A tyrosine on one of the target's helices sits amid the site considered here, with a loop tryptophan, several phenylalanines and a scattering of lysines around it. The target is an abasic site processing protein from Flavobacteriales, possibly just one domain of it, and the binder is a helical miniprotein of 87 residues. All complexes here are models, and all binding outcomes are predictions drawn from them, not measurements.

Target sequence: MCFHFQQQKGAVAFEKKGLSGTPIKNSFNGFSHPEASVITDALPNQLSRFQWGLIPSWSKDRSIQKYTLNAKLETLQEKPSFRKNKRCLVPTDGFFEWQWQDLMGKKKQKYKIVIGQEELFMFAGLWDTWLDVATGELVYTFAVVTTEAQGIMRQIHNTKLRMPLVLTNEQEQNWLLNKVVEPFSNFEAKPVE

Starting binder: NNESPSERRARLEREVRALKRDMIEQVLDEVEYHGELRPENFEAVLEEIWSLVARDMPPELSAEFAAAVRAEAREELAVAMAERLAQ

Here is the predicted structure of the unmutated complex.
């Protein structure tokens, strides 16, 4: 499960990918439901600002948001929260995971997971719009799609064997166009304090 | 579209049960991540799951149906929680 990622690339890196707009540079902790930059299937050539923690359009309030940071690829169509299948990309230059060093999780090693020299890459995501009736505001939210761990991630996420669904190159457009995608799995992992 | 009242009720019931299963899994994932997956937390976890399901319960559905779904949630949570604790 992915709850913490970083994005520190500026507009030039996104312009090289044909994407316009001002990216948000931050370290994103999902439990605070921060706004991050995303690219939606509705606006595929520009950055939009969406809050992490998907609130389905049918929800009466925000309470479900605590539980919708991630969406499992294998069961999206079965889940009322995710089956609308509104797709986005979530840009990142690295994400963080904890490896359990003992069976009880009393000792854990944190890793930063990157591609190459901390290059820009994309999570697959889902999004929705929700009307906050208390304020009249439309709230735009997203979830990060996850998949079975592959490669080094099987060693790092050793409790539940999950990783974010990472997309590069043509797989980014395949996701937005609702096509079958091939996960990227050739990560590098760096221990962090 | 051309959905009869009984077909609509059946569809809404399936949707509520799908949400129940979804919330059991997602709430347990969150509880486990925070190190709070313990037998003594069972009732608190069930209450959280039920509050999420009940808030979005379609008003067409009976109180009898809602009670049945809550009973299902209790049984399914017990199995799912025990399976995770055994790992």
């Amino acid at each position: 499960m992915c709850f913490h990622f970083q994005q520190q690339k500026g507009a030039v890196a996104f312009e090289k990918k044909g994407l316009s707009g001002t990216p948000i540079k931050n370290s994103f902790n999902g439990f605070s439901h921060p706004e991050a930059s995303v690219i939606t299937d509705a606006l595929p050539n520009q950055l939009s600002r969406f809050q992490w923690g998907l609130i389905p359009s049918w929800s009466k309030d925000r309470s479900i948001q605590k539980y919708t940071l991630n969406a499992k690829l294998e069961t999206l169509q079965e889940k009322p929260s995710f089956r609308k299948n509104k797709r986005c990309l979530v840009p990142t230059d690295g994400f963080f995971e904890w490896q359990w060093q003992d069976l009880m999780g009393k000792k854990k090693q944190k890793y930063k997971i990157v591609i190459g020299q901390e290059e820009l890459f994309m999570f697959a995501g889902l999004w929705d719009t929700w009307l906050d009736v208390a304020t009249g505001e439309l709230v735009y939210t997203f979830a990060v799609v996850t998949t079975e761990a592959q490669g080094i991630m099987r060693q790092i996420h050793n409790t539940k064997l999950r990783m974010p669904l990472v997309l590069t190159n043509e797989q980014e457009q395949n996701w937005l166009l609702n096509k079958v995608v091939e996960p990227f799995s050739n990560f590098e992992a760096k221990p962090v304090e | 579209n051309n959905e009869s009242p009984s077909e609509r009720r059946a569809r809404l019931e399936r949707e509520v049960r799908a949400l129940k299963r979804d919330m059991i899994e997602q709430v347990l994932d969150e509880v486990e991540y925070h190190g709070e997956l313990r037998p003594e937390n069972f009732e608190a976890v069930l209450e959280e799951i039920w509050s999420l399901v009940a808030r979005d319960m379609p008003p067409e559905l009976s109180a009898e149906f809602a009670a049945a779904v809550r009973a299902e949630a209790r049984e399914e949570l017990a199995v799912a929680m025990a399976e995770r604790l055994a790992q």

The binder's first two helices meet the site, both touching that tyrosine, the target's Tyr67. Each candidate makes several replacements in the binder and is compared with the parent, the best design so far.

Does predicted binding rise after Glu15→Lys + His34→Asn? No, it falls sharply, and no reliable complex emerges. In the binder's first helix, Glu15 forms a salt bridge with the target's Arg83, and His34 rests against the target's Phe31. Lysine may repel the arginine, while asparagine offers the phenylalanine no ring.

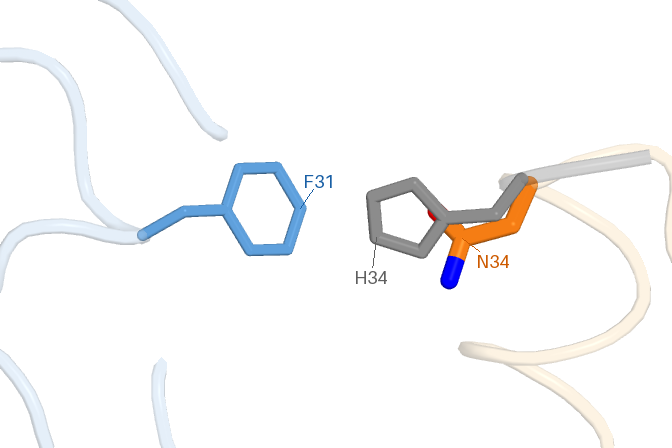
His34→Asn beside the target's Phe31, overlaid on the parent's pose, with the old side chain gray, the new one orange and target residues blue. The close-ups each come from a single predicted structure, whose polar contacts are dashed; some don't hold up in repeat predictions, and the text doesn't count them.

Is binding modelled as tighter or looser after Glu30→Trp + Tyr33→Ile + Leu52→Asn? Much looser, with no dependable pose. In the parent, Glu30 and the second helix's Leu52 lean on the target's Tyr67, while Tyr33 meets the target's Phe3 and Phe31. Losing an aromatic ring and making a greasy contact polar could both hurt.

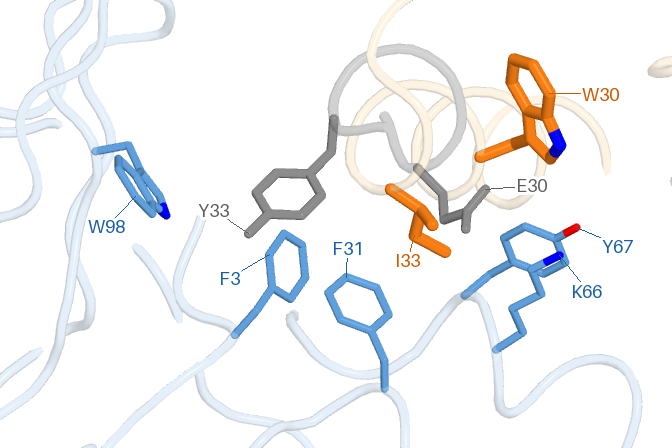
Tyr33→Ile and Glu30→Trp on the parent's pose, near the target's Phe3, Phe31 and Tyr67.

How would Asp29→Gln + Asp56→Val change the interaction? It is predicted to weaken greatly, leaving the binder's placement uncertain. The parent's Asp29 pairs with the target's Lys72, and its Asp56 hydrogen-bonds to the backbone of the target's Lys60. Glutamine lacks the charge for the first job, and valine's side chain cannot do the second.

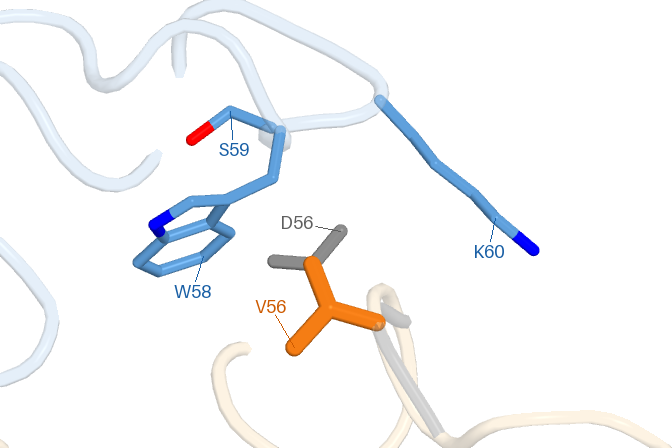
Asp56→Val on the parent's pose, beside the target's Trp58, Ser59 and Lys60.

Does Gln26→Tyr + Asp29→Phe favour or disfavour binding? The prediction strongly disfavours it and yields no trustworthy arrangement. The binder's Gln26 lies against the target's Tyr67, and its Asp29 touches the target's Met1. New rings here may crowd the interface, and the salt bridge to the target's Lys72 becomes impossible.

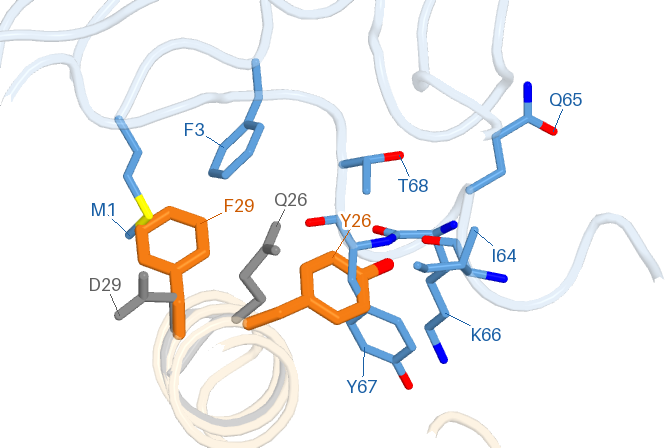
Asp29→Phe and Gln26→Tyr on the parent's pose, near the target's Met1, Phe3 and Tyr67.

Should Glu15→Ile + Leu52→Tyr + Arg84→Tyr count as a gain in binding? No, a large loss is predicted, without a settled pose. Removing the third helix's Arg84 might ease repulsion from the target's Lys160. But isoleucine cannot pair with the target's Arg83, and tyrosine may be too bulky where the binder's Leu52 meets the target's Ser63 and Tyr67.

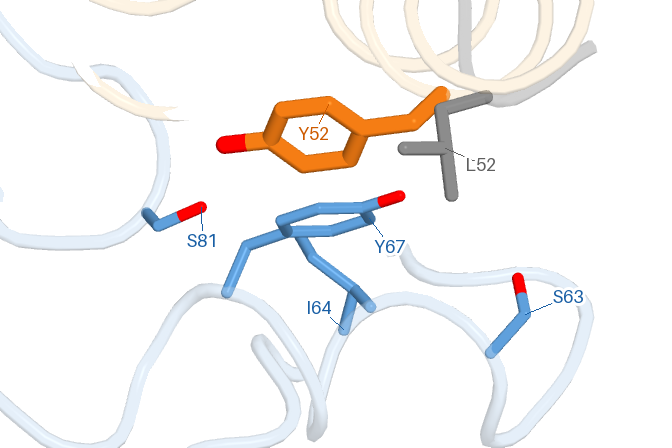
Leu52→Tyr among the target's Ser63, Ile64 and Tyr67.

Does computed binding rise after Ala18→Thr + Glu25→Arg + Asp56→Asn? No, it drops steeply, and the binder finds no convincing position. The parent's Glu25 forms salt bridges with the target's Lys72 and Lys79, so arginine there probably turns attraction into repulsion. Threonine also adds bulk facing the target's Pro80, and asparagine removes a charge beside the target's Lys60.

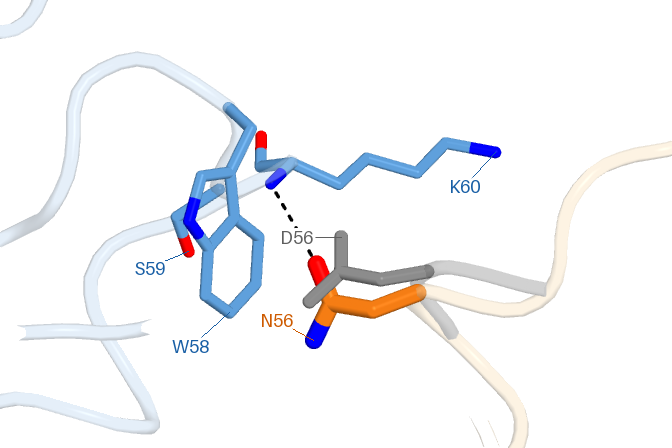
Asp56→Asn next to the target's Trp58, Ser59 and Lys60.

Tighter or looser after Met23→Ser + Glu25→Asn + Glu32→Asp? Far looser in the prediction, with the docking unresolved. Serine is probably too small to replace the binder's Met23 against the target's Ile64. Asparagine gives up the charge facing the target's Lys72 and Lys79, and the shorter aspartate may struggle to reach the target's Lys160.

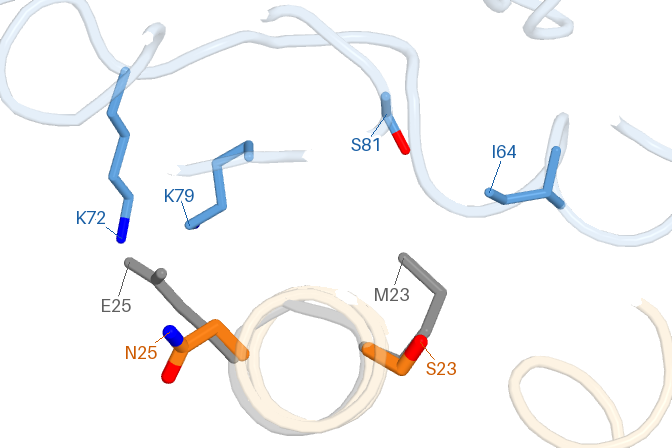
Glu25→Asn and Met23→Ser on the parent's pose, with the target's Ile64, Lys72 and Lys79.

What would Glu25→Asp + Asp56→Glu do to the interaction? It is predicted to strengthen it greatly, and this candidate becomes the parent. The binder's Asp25 keeps the salt bridges to the target's Lys72 and Lys79, now nestling against Lys79 instead of Lys72. The longer Glu56 retains the hydrogen bond to the target's Lys60 backbone and extends its contact from the target's Trp58 to Ser59 and Lys60.

Nearby, the binder's Asp22 gives up a salt bridge to the target's Lys79 and gains a hydrogen bond to the target's Ser81 backbone, while the binder's Arg55 loses its backbone hydrogen bond with the target's Lys60. Keeping the charges while adjusting their reach seems to improve the fit, though neither replacement can be credited separately.

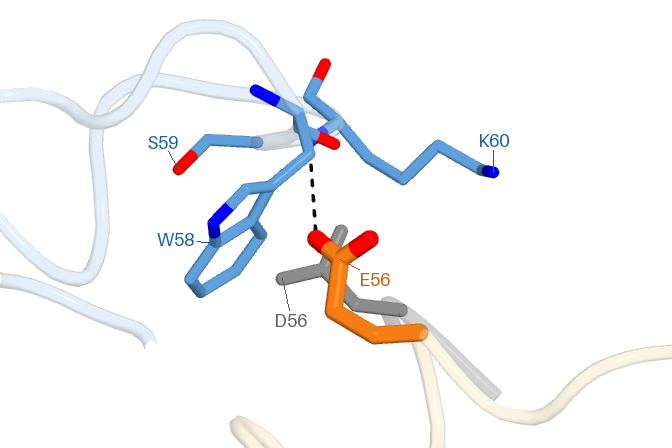
Asp56→Glu alongside the target's Trp58, Ser59 and Lys60.

Is binding favoured or disfavoured by Asp22→Gly + Glu48→Phe? It is heavily disfavoured in the model, which offers no credible complex. The parent's Asp22 hydrogen-bonds to the target's Ser81, and its Glu48 to the target's Tyr67. Neither new residue has a side chain that can do this, and glycine may also loosen the first helix.

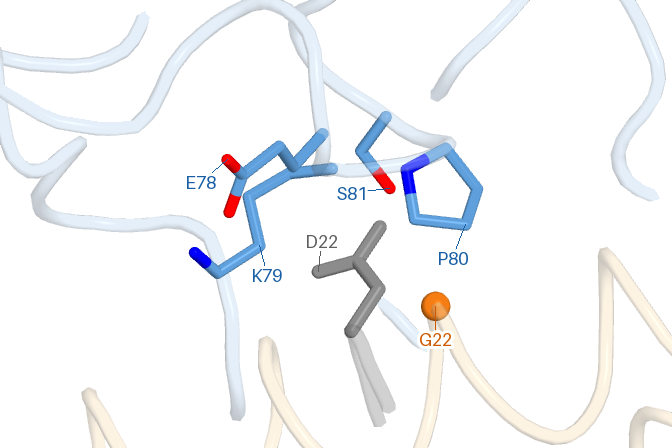
Asp22→Gly near the target's Lys79, Pro80 and Ser81.

Is Asp25→Asn + Tyr33→Phe + Glu48→Asp a gain-of-binding candidate? No, it is expected to lose a great deal, and the binder shifts. Its neutral Asn25 forms no salt bridges and only grazes the target's Lys79. Its Phe33 leaves the target's Phe3 and Phe31 for Asn70, Lys72 and Arg162. Its Asp48 keeps hold of the target's Tyr67 and gains a salt bridge to Lys66, but the binder's Ala18 and Leu19 come away from the target's Pro80 and Trp58. Even modest chemical changes can apparently reseat a whole helix.

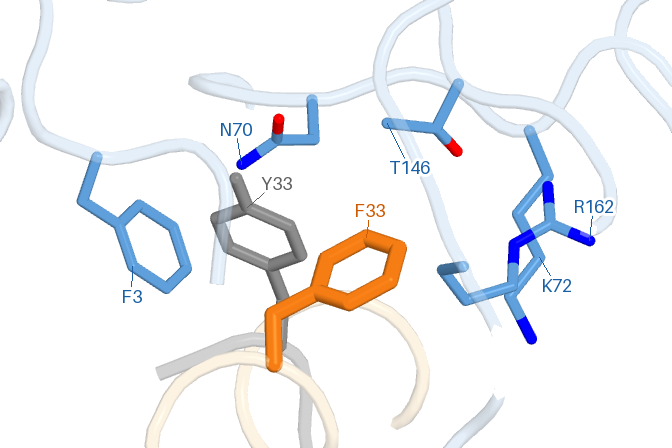
Tyr33→Phe near the target's Asn70, Lys72 and Arg162, with the old binder laid onto the new pose.

Does predicted binding rise after Ala18→Phe + Met23→Arg + Asp25→Trp? No, it falls a long way, with no clear docking. All three enlarge residues of the first helix, facing the target's Pro80, Ile64 and Lys79 respectively. Crowding is plausible, as is a penalty for swapping an acid for a ring beside the target's lysines.

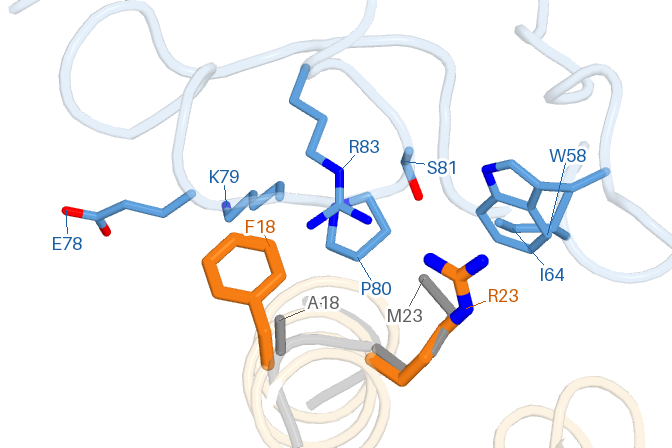
Ala18→Phe and Met23→Arg on the parent's pose, around the target's Ile64 and Pro80.

Is the modelled grip tighter or looser after Ala18→Trp + Val27→Tyr + Arg84→Trp? Much looser, and the pose is in doubt. The binder's small Ala18 and Val27 sit against the target's Pro80 and Tyr67, where large rings may not fit. Any relief from removing a positive charge near the target's Lys160 does not rescue the combination.

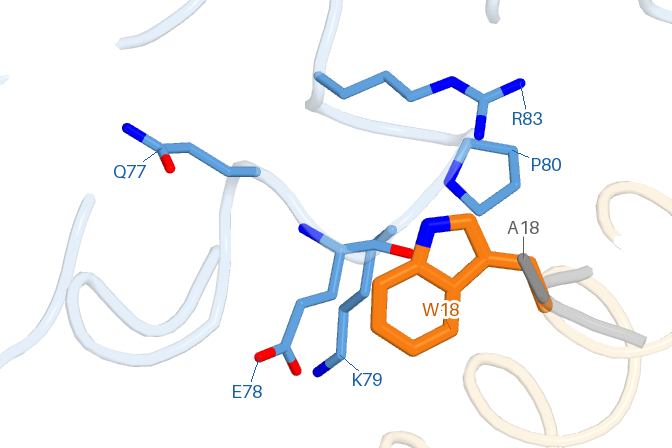
Ala18→Trp on the parent's pose, beside the target's Lys79, Pro80 and Arg83.

How would Glu15→Arg + Leu52→Val alter the interaction? It would weaken it considerably, by prediction. The binder's residue 15 only brushes the target's Pro80 and Arg83, both before and after. Its Val52 still meets the target's Tyr67 but trades Ser63 for Ile64. The binder also loses Asp22's hydrogen bond to the target's Ser81 backbone, Asp25's close fit with the target's Lys79, and Gln26's contact with the target's Phe82. These changes do not clearly explain so large a drop.

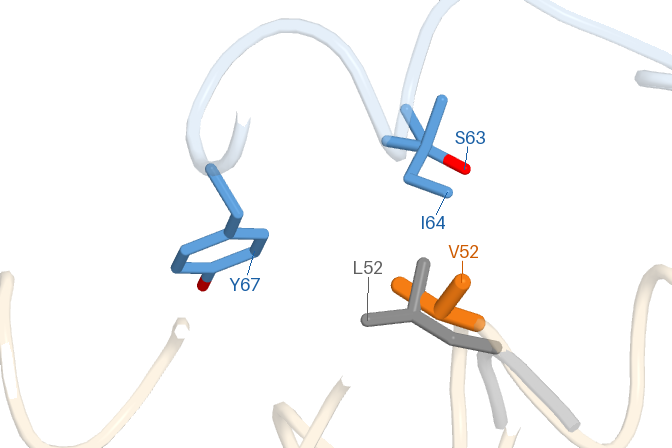
Leu52→Val facing the target's Ser63, Ile64 and Tyr67.

Does Asp25→Asn + Glu48→Phe + Leu52→Arg help or hinder binding? It is computed to hinder it badly, and no firm pose results. The binder surrenders its acid facing the target's Lys72 and Lys79, along with a hydrogen bond to the target's Tyr67. Arginine also puts a charge where leucine lay against that ring, so several causes are plausible.

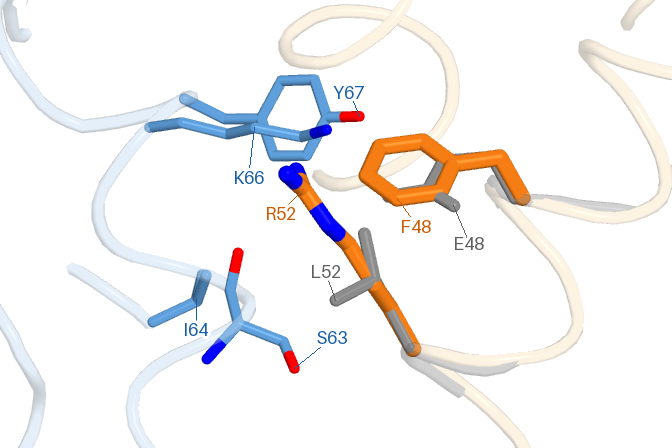
Glu48→Phe and Leu52→Arg on the parent's pose, near the target's Ser63, Lys66 and Tyr67.

Should Asp25→Ser + Glu56→Tyr be considered a gain? No, predicted binding suffers a major loss, and the complex is poorly defined. Serine cannot form salt bridges with the target's Lys72 and Lys79. Tyrosine might seem a good partner for the target's Trp58, but it removes the acid that hydrogen-bonds to the target's Lys60 backbone.

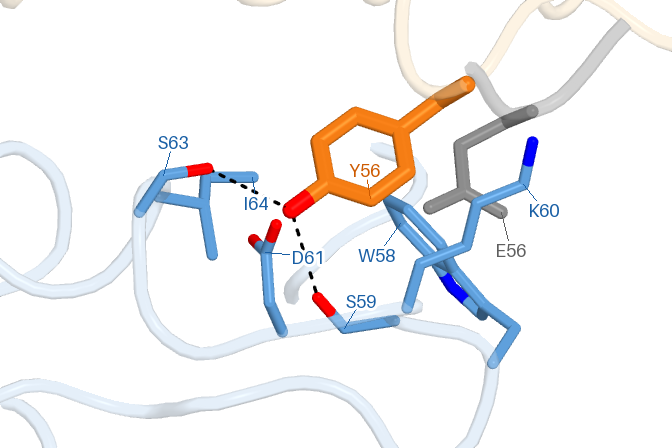
Glu56→Tyr beside the target's Trp58, Ser59, Lys60 and Asp61.

Does computed binding rise after Glu30→Tyr + Leu46→His + Glu75→Ala? Yes, it rises, and this candidate becomes the parent. The binder's Glu30 touched the target's Tyr67, whereas Tyr30 also reaches the target's Phe31 and Lys66. Binder positions 46 and 75, in the second and third helices, make no lasting target contact before or after.

A ring fitting among aromatic neighbours is the likeliest explanation, though indirect help from the other replacements cannot be excluded. Tryptophan here belonged to a much poorer candidate, so either its size or its companion replacements may have been at fault.

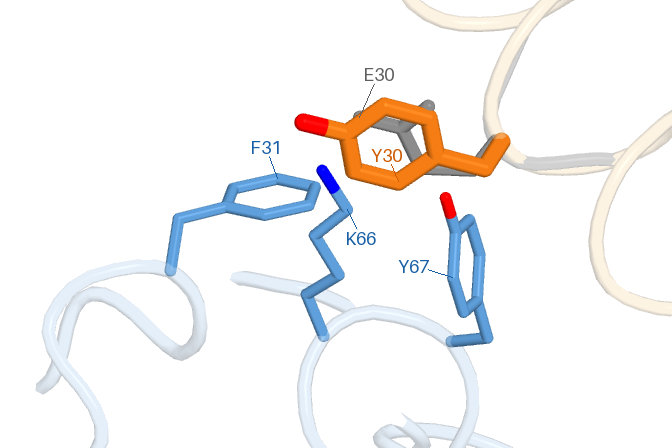
Glu30→Tyr among the target's Phe31, Lys66 and Tyr67.

Tighter or looser after Leu19→Ala + Glu32→Met? Far looser, according to the model. The binder's Leu19 lay against the target's Trp58, but alanine merely skims the target's Pro80. Methionine loses Glu32's salt bridge to the target's Lys160 and finds no stable partner. The binder's Asp22 regains its salt bridge to the target's Lys79, which apparently cannot make up for these losses.

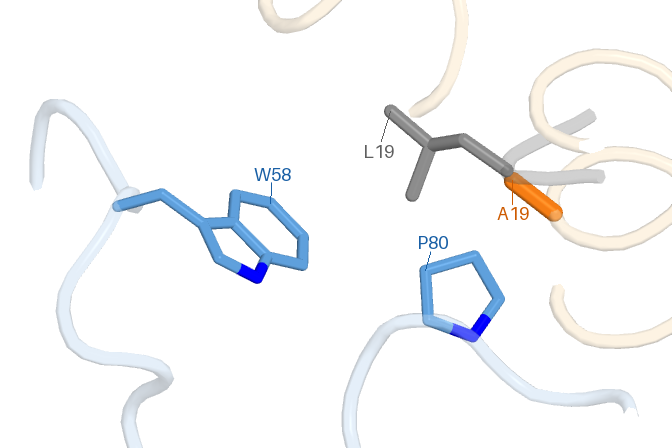
Leu19→Ala with the target's Trp58 and Pro80.

How would Leu19→Val + Leu52→Phe change the interaction? A large weakening is predicted. The binder's Val19 touches the target's Pro80 instead of Trp58. Its Phe52 keeps the target's Ser63 and Tyr67 and adds Ile64, but its Glu56 slips off the target's Ser59. Both shorter residues tried at position 19 lose the tryptophan, suggesting that leucine's reach matters, although neither was tested alone.

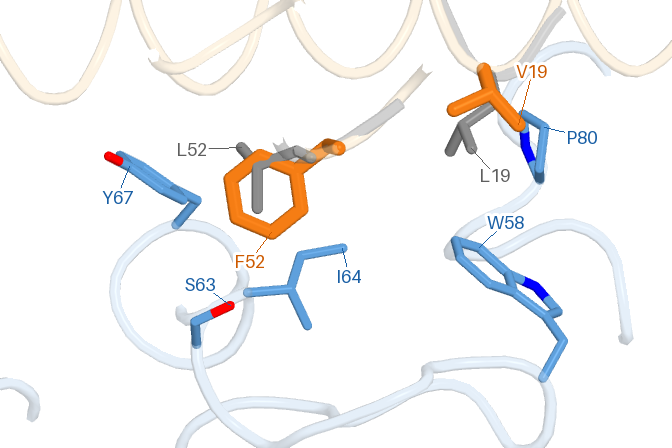
Leu52→Phe and Leu19→Val near the target's Trp58, Ile64, Tyr67 and Pro80.

The best design overall carries Glu25→Asp + Asp56→Glu + Glu30→Tyr + Leu46→His + Glu75→Ala. It is predicted to bind far better than the starting binder, with a confidently modelled interface.

Final binder: NNESPSERRARLEREVRALKRDMIDQVLDYVEYHGELRPENFEAVHEEIWSLVAREMPPELSAEFAAAVRAEARAELAVAMAERLAQ

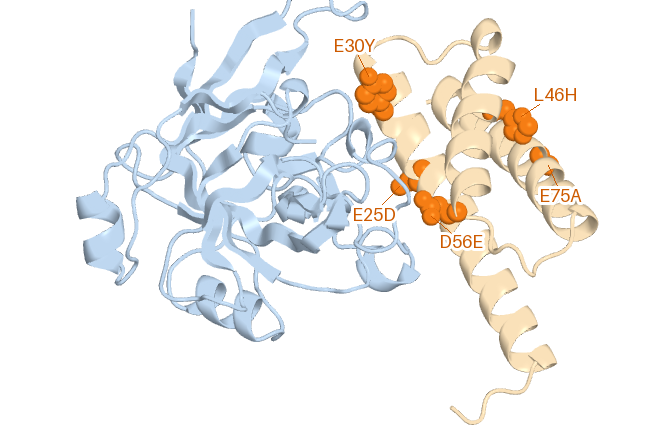
The whole final complex, with the target pale blue, the binder pale orange and side chains that differ from the start as orange spheres.

For this target, the predictions favour a binder with acids of suitable length facing its lysines: Asp25 toward the target's Lys72 and Lys79, Asp29 toward Lys72, Glu32 toward Lys160, and Glu56 along the loop from Trp58 to Lys60. The binder's Asp22 and Glu48 supply hydrogen bonds to the target's Ser81 and Tyr67. The favoured binder also has rings at Tyr30, Tyr33 and His34 around the target's Phe31, and moderately sized greasy side chains elsewhere: Leu19 on the target's Trp58, Met23 on Ile64, and Val27 and Leu52 on Tyr67.

The predictions argue against neutralising or reversing those acids, enlarging the binder's Ala18 opposite the target's Pro80, shortening its Leu19, or replacing its Leu52 or Glu15. Because replacements always came in groups, these preferences for individual positions remain inferences.